Student: I have two sequences in front of me.
The target, HesB: MTMPDGSQTAPSPPFRATPRAHRQIAEIAAREGRPRAGLRLAVEAGGCSGLQYKFELADEPEAGDTVVRAEDGTGAPVFIDPVSLDFLQGAELDWADALMGAHFAVRNPQAVSGCGCGVSFAVG
The starting binder, a 64-residue minibinder: DDEIYEVNFDGERYYVSSAFLRYYRIFQDALRNSNSPKTAKKIRKKFRRFYRFFHRKYLRRRLR

Predicted starting complex, target first:
Amino acid sequence: MTMPDGSQTAPSPPFRATPRAHRQIAEIAAREGRPRAGLRLAVEAGGCSGLQYKFELADEPEAGDTVVRAEDGTGAPVFIDPVSLDFLQGAELDWADALMGAHFAVRNPQAVSGCGCGVSFAVG
Amino acid sequence: DDEIYEVNFDGERYYVSSAFLRYYRIFQDALRNSNSPKTAKKIRKKFRRFYRFFHRKYLRRRLR
Repeated sequence: MTMPDGSQTAPSPPFRATPRAHRQIAEIAAREGRPRAGLRLAVEAGGCSGLQYKFELADEPEAGDTVVRAEDGTGAPVFIDPVSLDFLQGAELDWADALMGAHFAVRNPQAVSGCGCGVSFAVG
Repeated sequence: DDEIYEVNFDGERYYVSSAFLRYYRIFQDALRNSNSPKTAKKIRKKFRRFYRFFHRKYLRRRLR
């Protein structure tokens, strides 16, 4: 038996973080002496393309935040303010472990340009 | 390049570029859906940061 979803006229995939991202947040938080902190992911005005991602450890969600947790409950949560959440619909937070360095990466289908720096974007 | 539109946000008048209208709608929806004065205050502060950033080149200077 399936439950019909009445939102099919304008569905957006929800924001998610990969299990790797959730684990890496927990590891960073532990190293910083804040083992219960999560990662605040925000979209702010700024940068060469007009919008930019900001990452910050936060000990607790703020009023109105969406709290994103791994399906299995492991790792640390991601906190997202209600305005940023709209810019992040369909996006995925991951941890990139490339030879040039490790960092959080956001794959965002709404992003239509970047300046090549990797931290700034625009929406179309 | 952009046309300027008059909008109302949280009871205050703003003059915004056409490119900003999609951001304005996001902020208006977020404000409408907020159920907390703390959340609304944060949304208003963020709106002002976005407004100032995107209108630096288009802002009309106050005459006073």
What is this target, and where does the binder sit on it?

Tutor: HesB is an iron-sulfur cluster assembly protein, and this chain may be only one domain of it. Everything said here about structure or binding comes from computed models, and nothing has been measured. In the starting model, two binder helices lie across a mostly greasy patch of the target: Ala45, Leu51, Val83, Phe87 and Val123, with glycines among them. Target acids Glu44, Glu62, Asp81 and Asp86 surround it. Binder helix 1 brings Arg22, Tyr23, Ile26 and Phe27. Helix 2 brings Phe50, Phe53 and Phe54, plus Lys42, Lys46 and Arg49, which pair with target acids.

Student: Take Ile26 to Leu, Phe50 to Tyr and Phe54 to Gln together. Would that variant bind the target less well than the parent sequence?

Tutor: Yes, far less well, by prediction, so the parent sequence stays. In the parent, Ile26 on helix 1 touches the target's Asp86 and Phe87. On helix 2, Phe50 covers Glu44, Ala45, Leu51 and Phe87, while Phe54 reaches Ala45, Gly50 and Leu51. The model finds no reliable placement for the variant, so its new contacts can't be read. One likely factor is the polar Gln at 54, facing greasy Leu51, but the three mutations aren't separated.

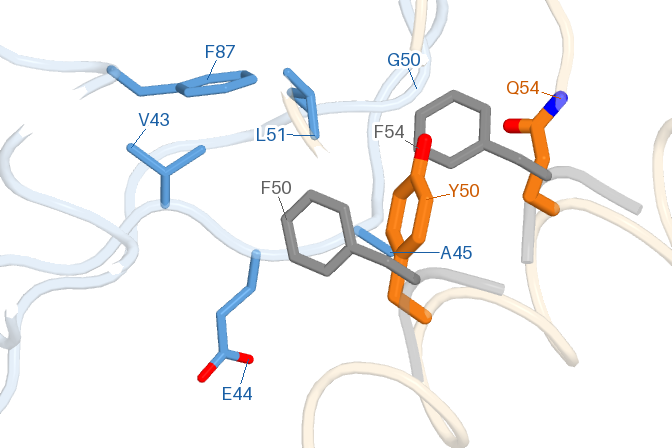
Phe50 to Tyr and Phe54 to Gln near target residues Glu44, Ala45, Leu51 and Phe87, with the old side chains gray, the new ones orange and the target blue. In every panel, a dashed line is a polar contact in that particular model; only those that persist from model to model count as bonds in the text.

Student: Next, three changes on helix 1: Tyr23 to Val, Asp29 to Arg and Ala30 to Val. Is binding to the target worse or better?

Tutor: Better, in the predictions, and all three carry forward into a new parent sequence. Val23 keeps Phe87 but gives up Tyr23's contacts with Leu51 and Val123. Asp29 had no steady partner, whereas Arg29 forms a salt bridge with the target's Asp86. Val30 now rests against Pro82, Val83 and Asp86, where Ala30 made only slight contact with Val83. The gain plausibly owes something to placing a positive charge beside Asp86, though no variant isolates it.

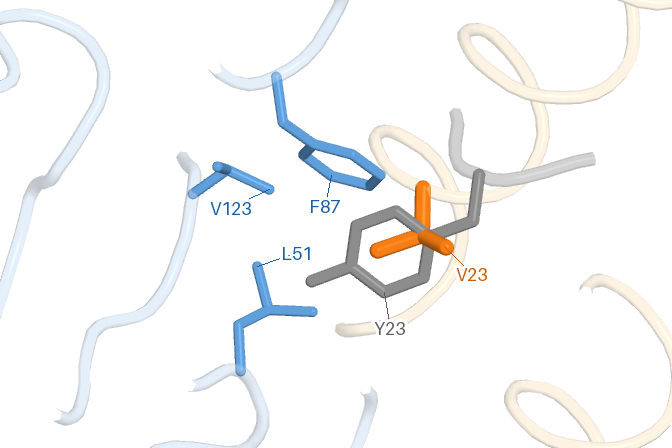
Tyr23 to Val beside target residues Leu51, Phe87 and Val123.

Student: Now Arg29 to Gln, Lys42 to Gln and Phe50 to Tyr. Does the variant gain or lose affinity for the target?

Tutor: It is predicted to lose a great deal, and the parent sequence is kept. Arg29's salt bridge with Asp86 disappears, and Gln29 ends up near Gly50. Lys42, on helix 2, had a salt bridge with Glu62 and a side-chain hydrogen bond to the backbone of Ala63; Gln42 holds no steady contact. Tyr50 leaves its old pocket for Val83 and Asp86, with a hydrogen bond to Asp86. The whole binder shifts to a different pose. Losing two positive charges that faced target acids probably contributes.

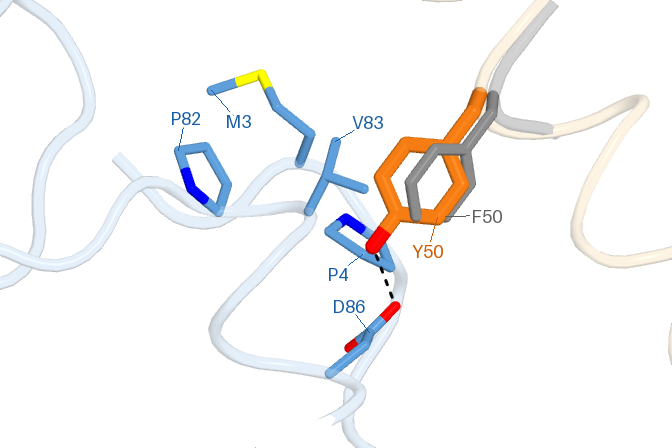
Phe50 to Tyr near target residues Pro82, Val83 and Asp86, with the old binder laid onto the new pose.

Student: If Arg22 to Thr and Val30 to Leu were the only differences from the parent sequence, would binding remain the same?

Tutor: No, the models expect it to fall sharply, so neither mutation is adopted. Thr22 still meets Val123 and Gly124, and even gains a hydrogen bond to the backbone of Gly124. Leu30 keeps Val83 and Asp86 but loses Pro82. Further along, Phe27 gains Phe87, while Lys38 loses Ala63 and Lys42 loses its salt bridge with Glu62. These modest shifts don't fully explain so large a drop.

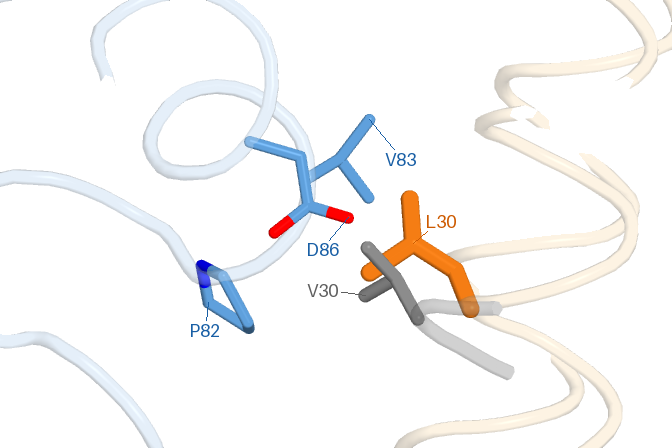
Val30 to Leu against target residues Pro82, Val83 and Asp86.

Student: Phe27 to Leu with Phe53 to Met: keep or toss, binding-wise?

Tutor: Toss; predicted binding is far worse, and the parent sequence stands. Phe27 sits on helix 1 against Val83. Phe53 sits on helix 2 over Ala45, Gly46 and Gly50. No dependable pose emerges for the variant. Both replacements are still greasy, but neither is aromatic, so the loss of flat ring surface may matter. The pair can't be untangled here.

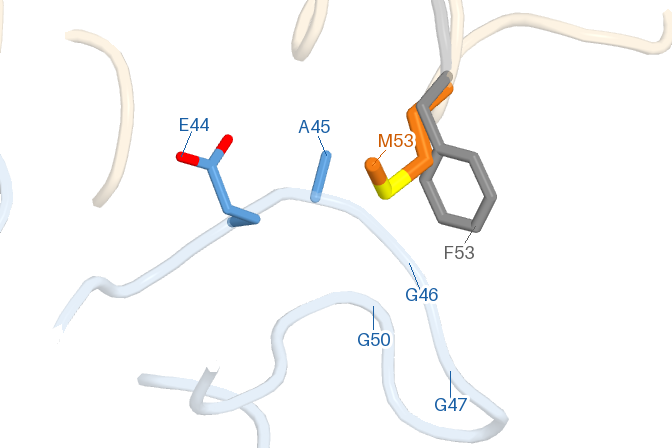
Phe53 to Met near target residues Ala45, Gly46 and Gly50, with the variant laid onto the earlier design's pose.

Student: Three on helix 2, then: Lys42 to Arg, Lys46 to Asp and Phe50 to Met. Do they undermine what the parent sequence already does well against the target?

Tutor: Yes, severely, according to the predictions, and the parent sequence remains. Lys46 is a busy residue: it forms salt bridges with Glu44 and Asp81, hydrogen-bonds to the backbone of Val43 and touches Val83. Lys42 holds Glu62 and Ala63, and Phe50 covers its greasy pocket. The variant's pose is too uncertain to show what replaces them. Asp46 would set a negative charge near two target acids, a likely source of repulsion, though the other two mutations may also hurt.

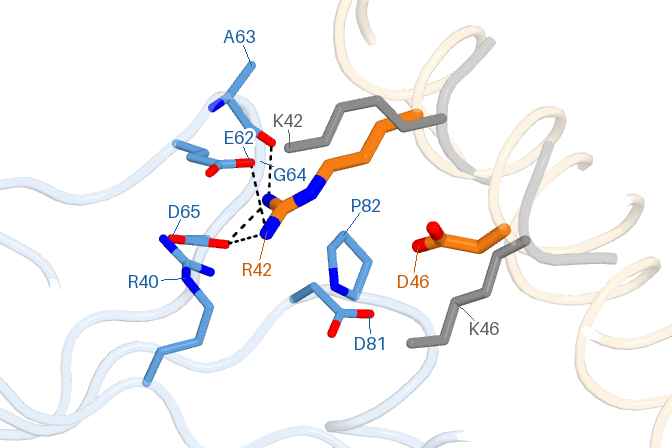
Lys42 to Arg and Lys46 to Asp near target residues Glu62, Ala63 and Asp81.

Student: Would the variant with Arg22 to Lys, Lys42 to Gln and Phe50 to Met bind less well than the parent sequence?

Tutor: Yes, much less well in the models, so nothing is carried over. Arg22 lies against Val123 and Gly124, but Lys22 finds no steady partner. Gln42 only grazes Glu62 and Ala63, losing the salt bridge and the hydrogen bond. Met50 retains Glu44, Ala45 and Phe87 but drops Leu51. Gln42 has no charge to offer Glu62, which probably accounts for part of the loss.

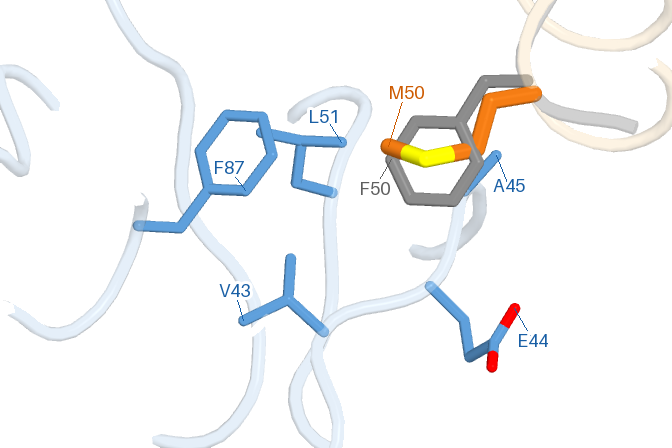
Phe50 to Met over target residues Glu44, Ala45, Leu51 and Phe87.

Student: What about Val23 to Ala, Phe27 to Trp and Arg29 to Lys, all on helix 1? Is binding worse or better?

Tutor: Far worse, as predicted, and the parent sequence is unchanged. There, Val23 touches Phe87, Phe27 touches Val83 and Arg29 pairs with Asp86. The variant has no trustworthy pose, so the fate of those contacts is unknown. Ala23 is smaller and would offer Phe87 less greasy surface, which may be one cause. Lys29 keeps the positive charge, so charge alone evidently doesn't rescue this combination.

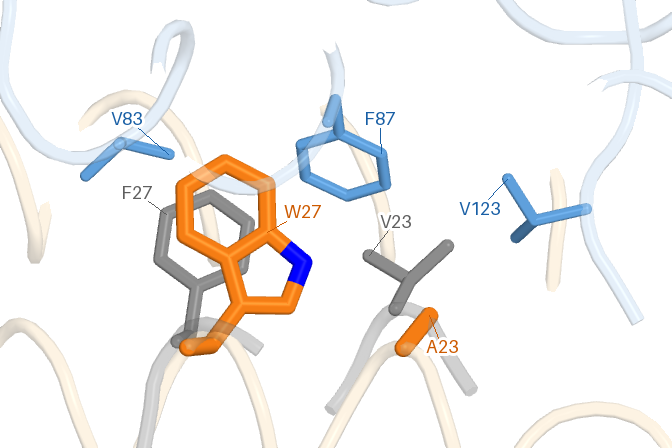
Phe27 to Trp and Val23 to Ala near target residues Val83, Phe87 and Val123.

Student: Arg29 to Tyr, Lys38 to Glu and Phe53 to Tyr: does that variant gain or lose affinity?

Tutor: It loses affinity, by a wide margin in the predictions, and the parent sequence holds. Tyr29 has only faint contact with Asp86 where Arg29 had a salt bridge. Glu38, on helix 2, still meets Ala63 as Lys38 did. Tyr53 keeps Ala45 and Gly46, loses Gly50 and gains a hydrogen bond to the backbone of Gly47. The missing positive charge at 29 is a reasonable suspect, but the mutations arrive together.

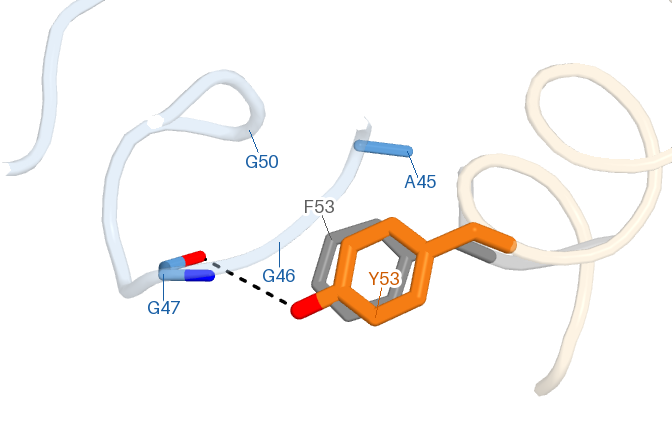
Phe53 to Tyr near target residues Ala45, Gly46, Gly47 and Gly50.

Student: Suppose only Phe50 to Tyr and Phe53 to Met separate the variant from the parent sequence. Would binding remain the same?

Tutor: No, it is predicted to decrease greatly, and both mutations are dropped. Tyr50 looks good on paper: it keeps all of Phe50's contacts and adds hydrogen bonds to the backbones of Val43 and Glu44. Met53, though, retains only Ala45, losing Gly46 and Gly50, and Lys38 lets go of Ala63. The loss of aromatic surface at 53 may outweigh the new hydrogen bonds, but the blame can't be assigned firmly.

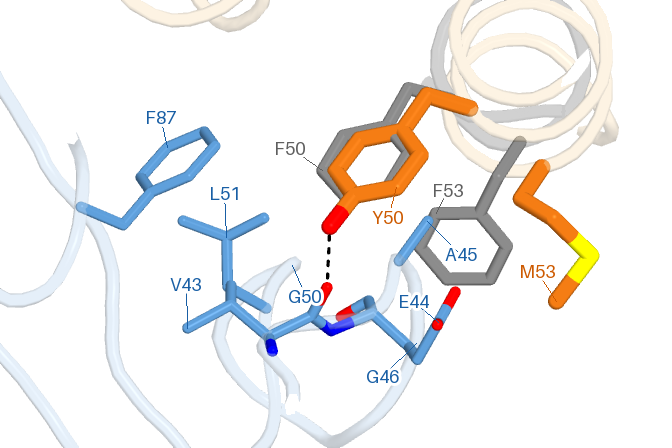
Phe50 to Tyr and Phe53 to Met around target residues Glu44, Ala45, Gly46, Gly50 and Leu51.

Student: Val23 to Met, Val30 to His and Lys46 to Arg. Keep or toss?

Tutor: Toss; predicted binding is worse, though not as drastically as in the far-worse variants. The parent sequence stays. Met23 still touches Phe87. His30 keeps Pro82 and Val83 and hydrogen-bonds to Asp86 and the backbone of Pro82. Arg46 preserves everything Lys46 did and adds a hydrogen bond to Ser84. Elsewhere, Arg22 loses Gly124, Lys38 loses Ala63 and Lys42 loses its hydrogen bond to Ala63's backbone. The direct contacts look healthy, so they don't explain the result.

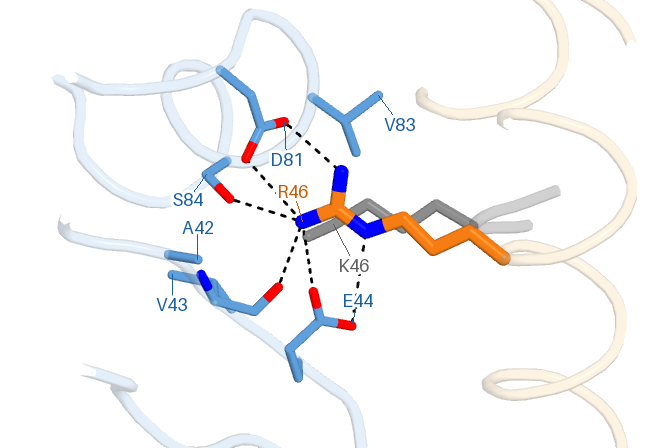
Lys46 to Arg near target residues Val43, Glu44, Asp81 and Ser84.

Student: Does combining Ile26 to Gln, Lys42 to Asn and Phe53 to Tyr undermine the parent sequence's strengths?

Tutor: Yes, heavily, the models say, and the parent sequence is retained. The residues replaced are Ile26 at Asp86 and Phe87, Lys42 at Glu62 and Ala63, and Phe53 at Ala45, Gly46 and Gly50. The variant's placement isn't reliable enough to read. A polar Gln26 is a poor match for greasy Phe87, which may contribute, but the other two mutations are just as entangled.

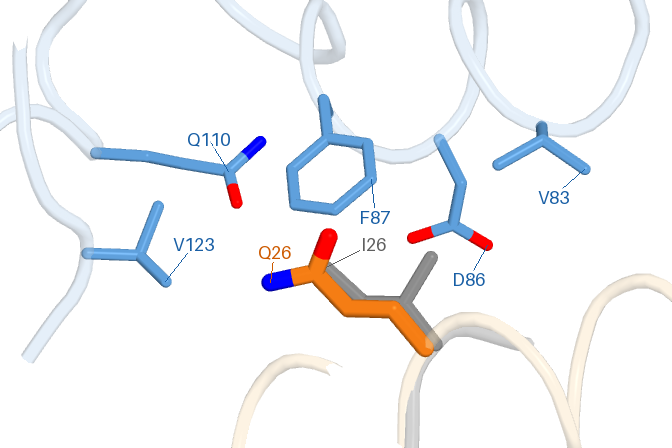
Ile26 to Gln near target residues Asp86 and Phe87, with the variant laid onto the earlier design's pose.

Student: Would Arg22 to His, Lys38 to Phe and Phe54 to Val together bind less well than the parent sequence?

Tutor: Yes, far less well in the predictions, so the parent sequence continues. Arg22 covers Val123 and Gly124, Lys38 meets Ala63, and Phe54 reaches Gly50 and Leu51. Again, the variant yields no pose worth interpreting. Val54 is greasy but much smaller than Phe, so it probably covers less of Leu51. That is only one candidate among three.

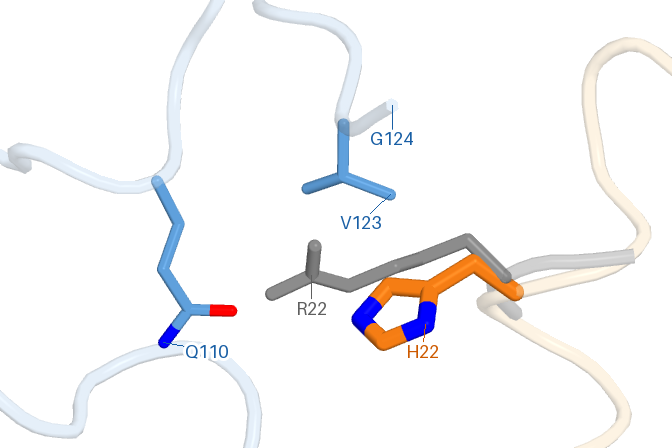
Arg22 to His near target residues Gln110, Val123 and Gly124.

Student: And Val23 to Arg, Thr39 to Ile and Lys42 to Trp: is binding worse or better?

Tutor: Much worse, by prediction, and none of them is kept. Val23 rests on Phe87, Thr39 on helix 2 makes slight contact with Ala63, Gly64 and Pro82, and Lys42 holds Glu62 and Ala63. The variant can't be placed with confidence. Arg23 would bring a charge to a greasy contact, a plausible problem, but Ile39 and Trp42 can't be cleared or blamed.

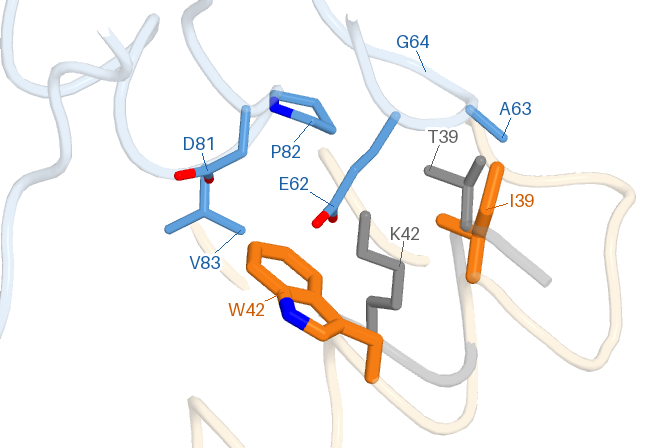
Lys42 to Trp and Thr39 to Ile near target residues Glu62, Ala63 and Gly64.

Student: Arg22 to Gln with Thr39 to Val: does the variant gain or lose affinity?

Tutor: It gains affinity in the predictions, and both mutations join the parent sequence. Gln22 keeps the contacts Arg22 had with Val123 and Gly124. Val39 settles more firmly against Ala63 and Gly64, though Thr39's faint touch on Pro82 is gone. A greasier side chain beside Ala63 may help, but the two mutations aren't tested apart.

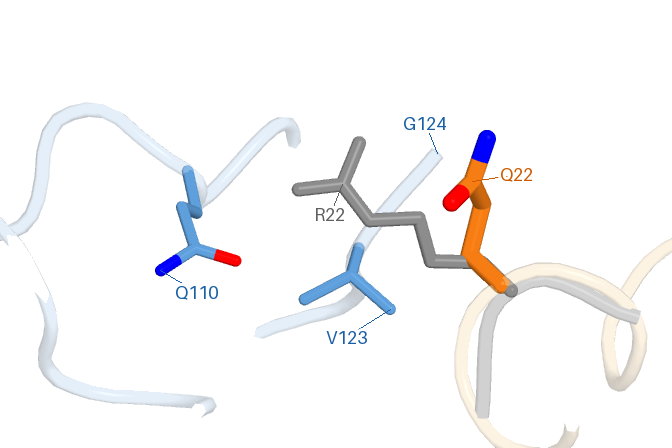
Arg22 to Gln near target residues Val123 and Gly124.

Student: If Val30 to Ile, Lys46 to Ala and Phe54 to Ala were the only differences from this new parent sequence, would binding remain the same?

Tutor: No, it is predicted to drop sharply, and the parent sequence stands. Val30 touches Pro82, Val83 and Asp86; Lys46 pairs with Glu44 and Asp81; Phe54 covers Gly50 and Leu51. The variant has no dependable pose. Ala46 cannot form either salt bridge, which likely costs binding, though Ala54 also removes a large ring.

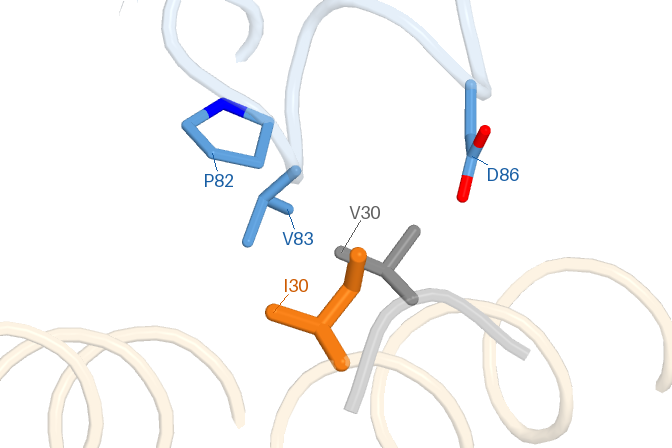
Val30 to Ile against target residues Pro82, Val83 and Asp86.

Student: So which design comes out on top?

Tutor: The one carrying Tyr23 to Val, Asp29 to Arg, Ala30 to Val, Arg22 to Gln and Thr39 to Val. It is predicted to bind better than the starting design, and its modelled interface is confident.
The best design: DDEIYEVNFDGERYYVSSAFLQVYRIFQRVLRNSNSPKVAKKIRKKFRRFYRFFHRKYLRRRLR

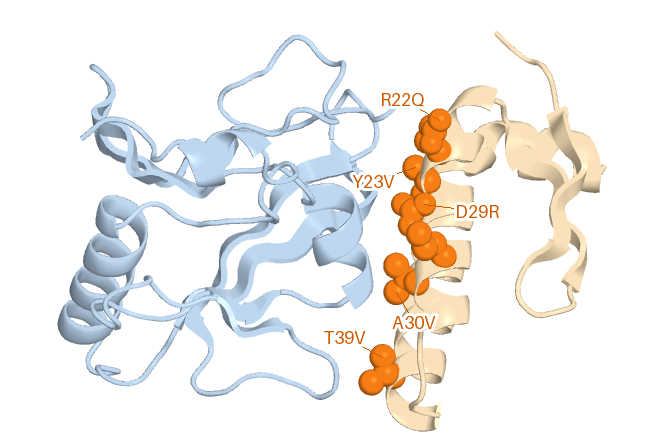
The whole final complex, with the target pale blue, the binder pale orange and the side chains that differ from the start shown as orange spheres.

Student: What does this target want from a binder, then?

Tutor: The predictions favor aromatic rings on helix 2: Phe50 over Glu44, Ala45, Leu51 and Phe87, Phe53 over Ala45 and the glycines, and Phe54 on Gly50 and Leu51. Every variant that replaces one of them fares far worse, even with Tyr or Met at 50 and 53, but always alongside other mutations. On helix 1, they favor greasy Ile26 and Phe27, with compact Val at 23 and 30.

Positive charge belongs opposite the target's acids: Arg29 at Asp86, Lys42 at Glu62, Lys46 at Glu44 and Asp81. Avoid a negative or neutral residue at 46. Arg46 keeps the contacts, but its variant still ranks worse. At 29 and 42, even swaps that keep the charge appear only in losing combinations, so Arg29 and Lys42 are the safer choices. Arg49 also pairs with Glu44, and Ile43 touches Val83, but neither is tested.

At the edges, Gln22 and Val39 suit Val123, Gly124, Ala63 and Gly64, with credit shared between them. And don't judge by contacts alone: several variants gain hydrogen bonds and are still predicted to bind worse.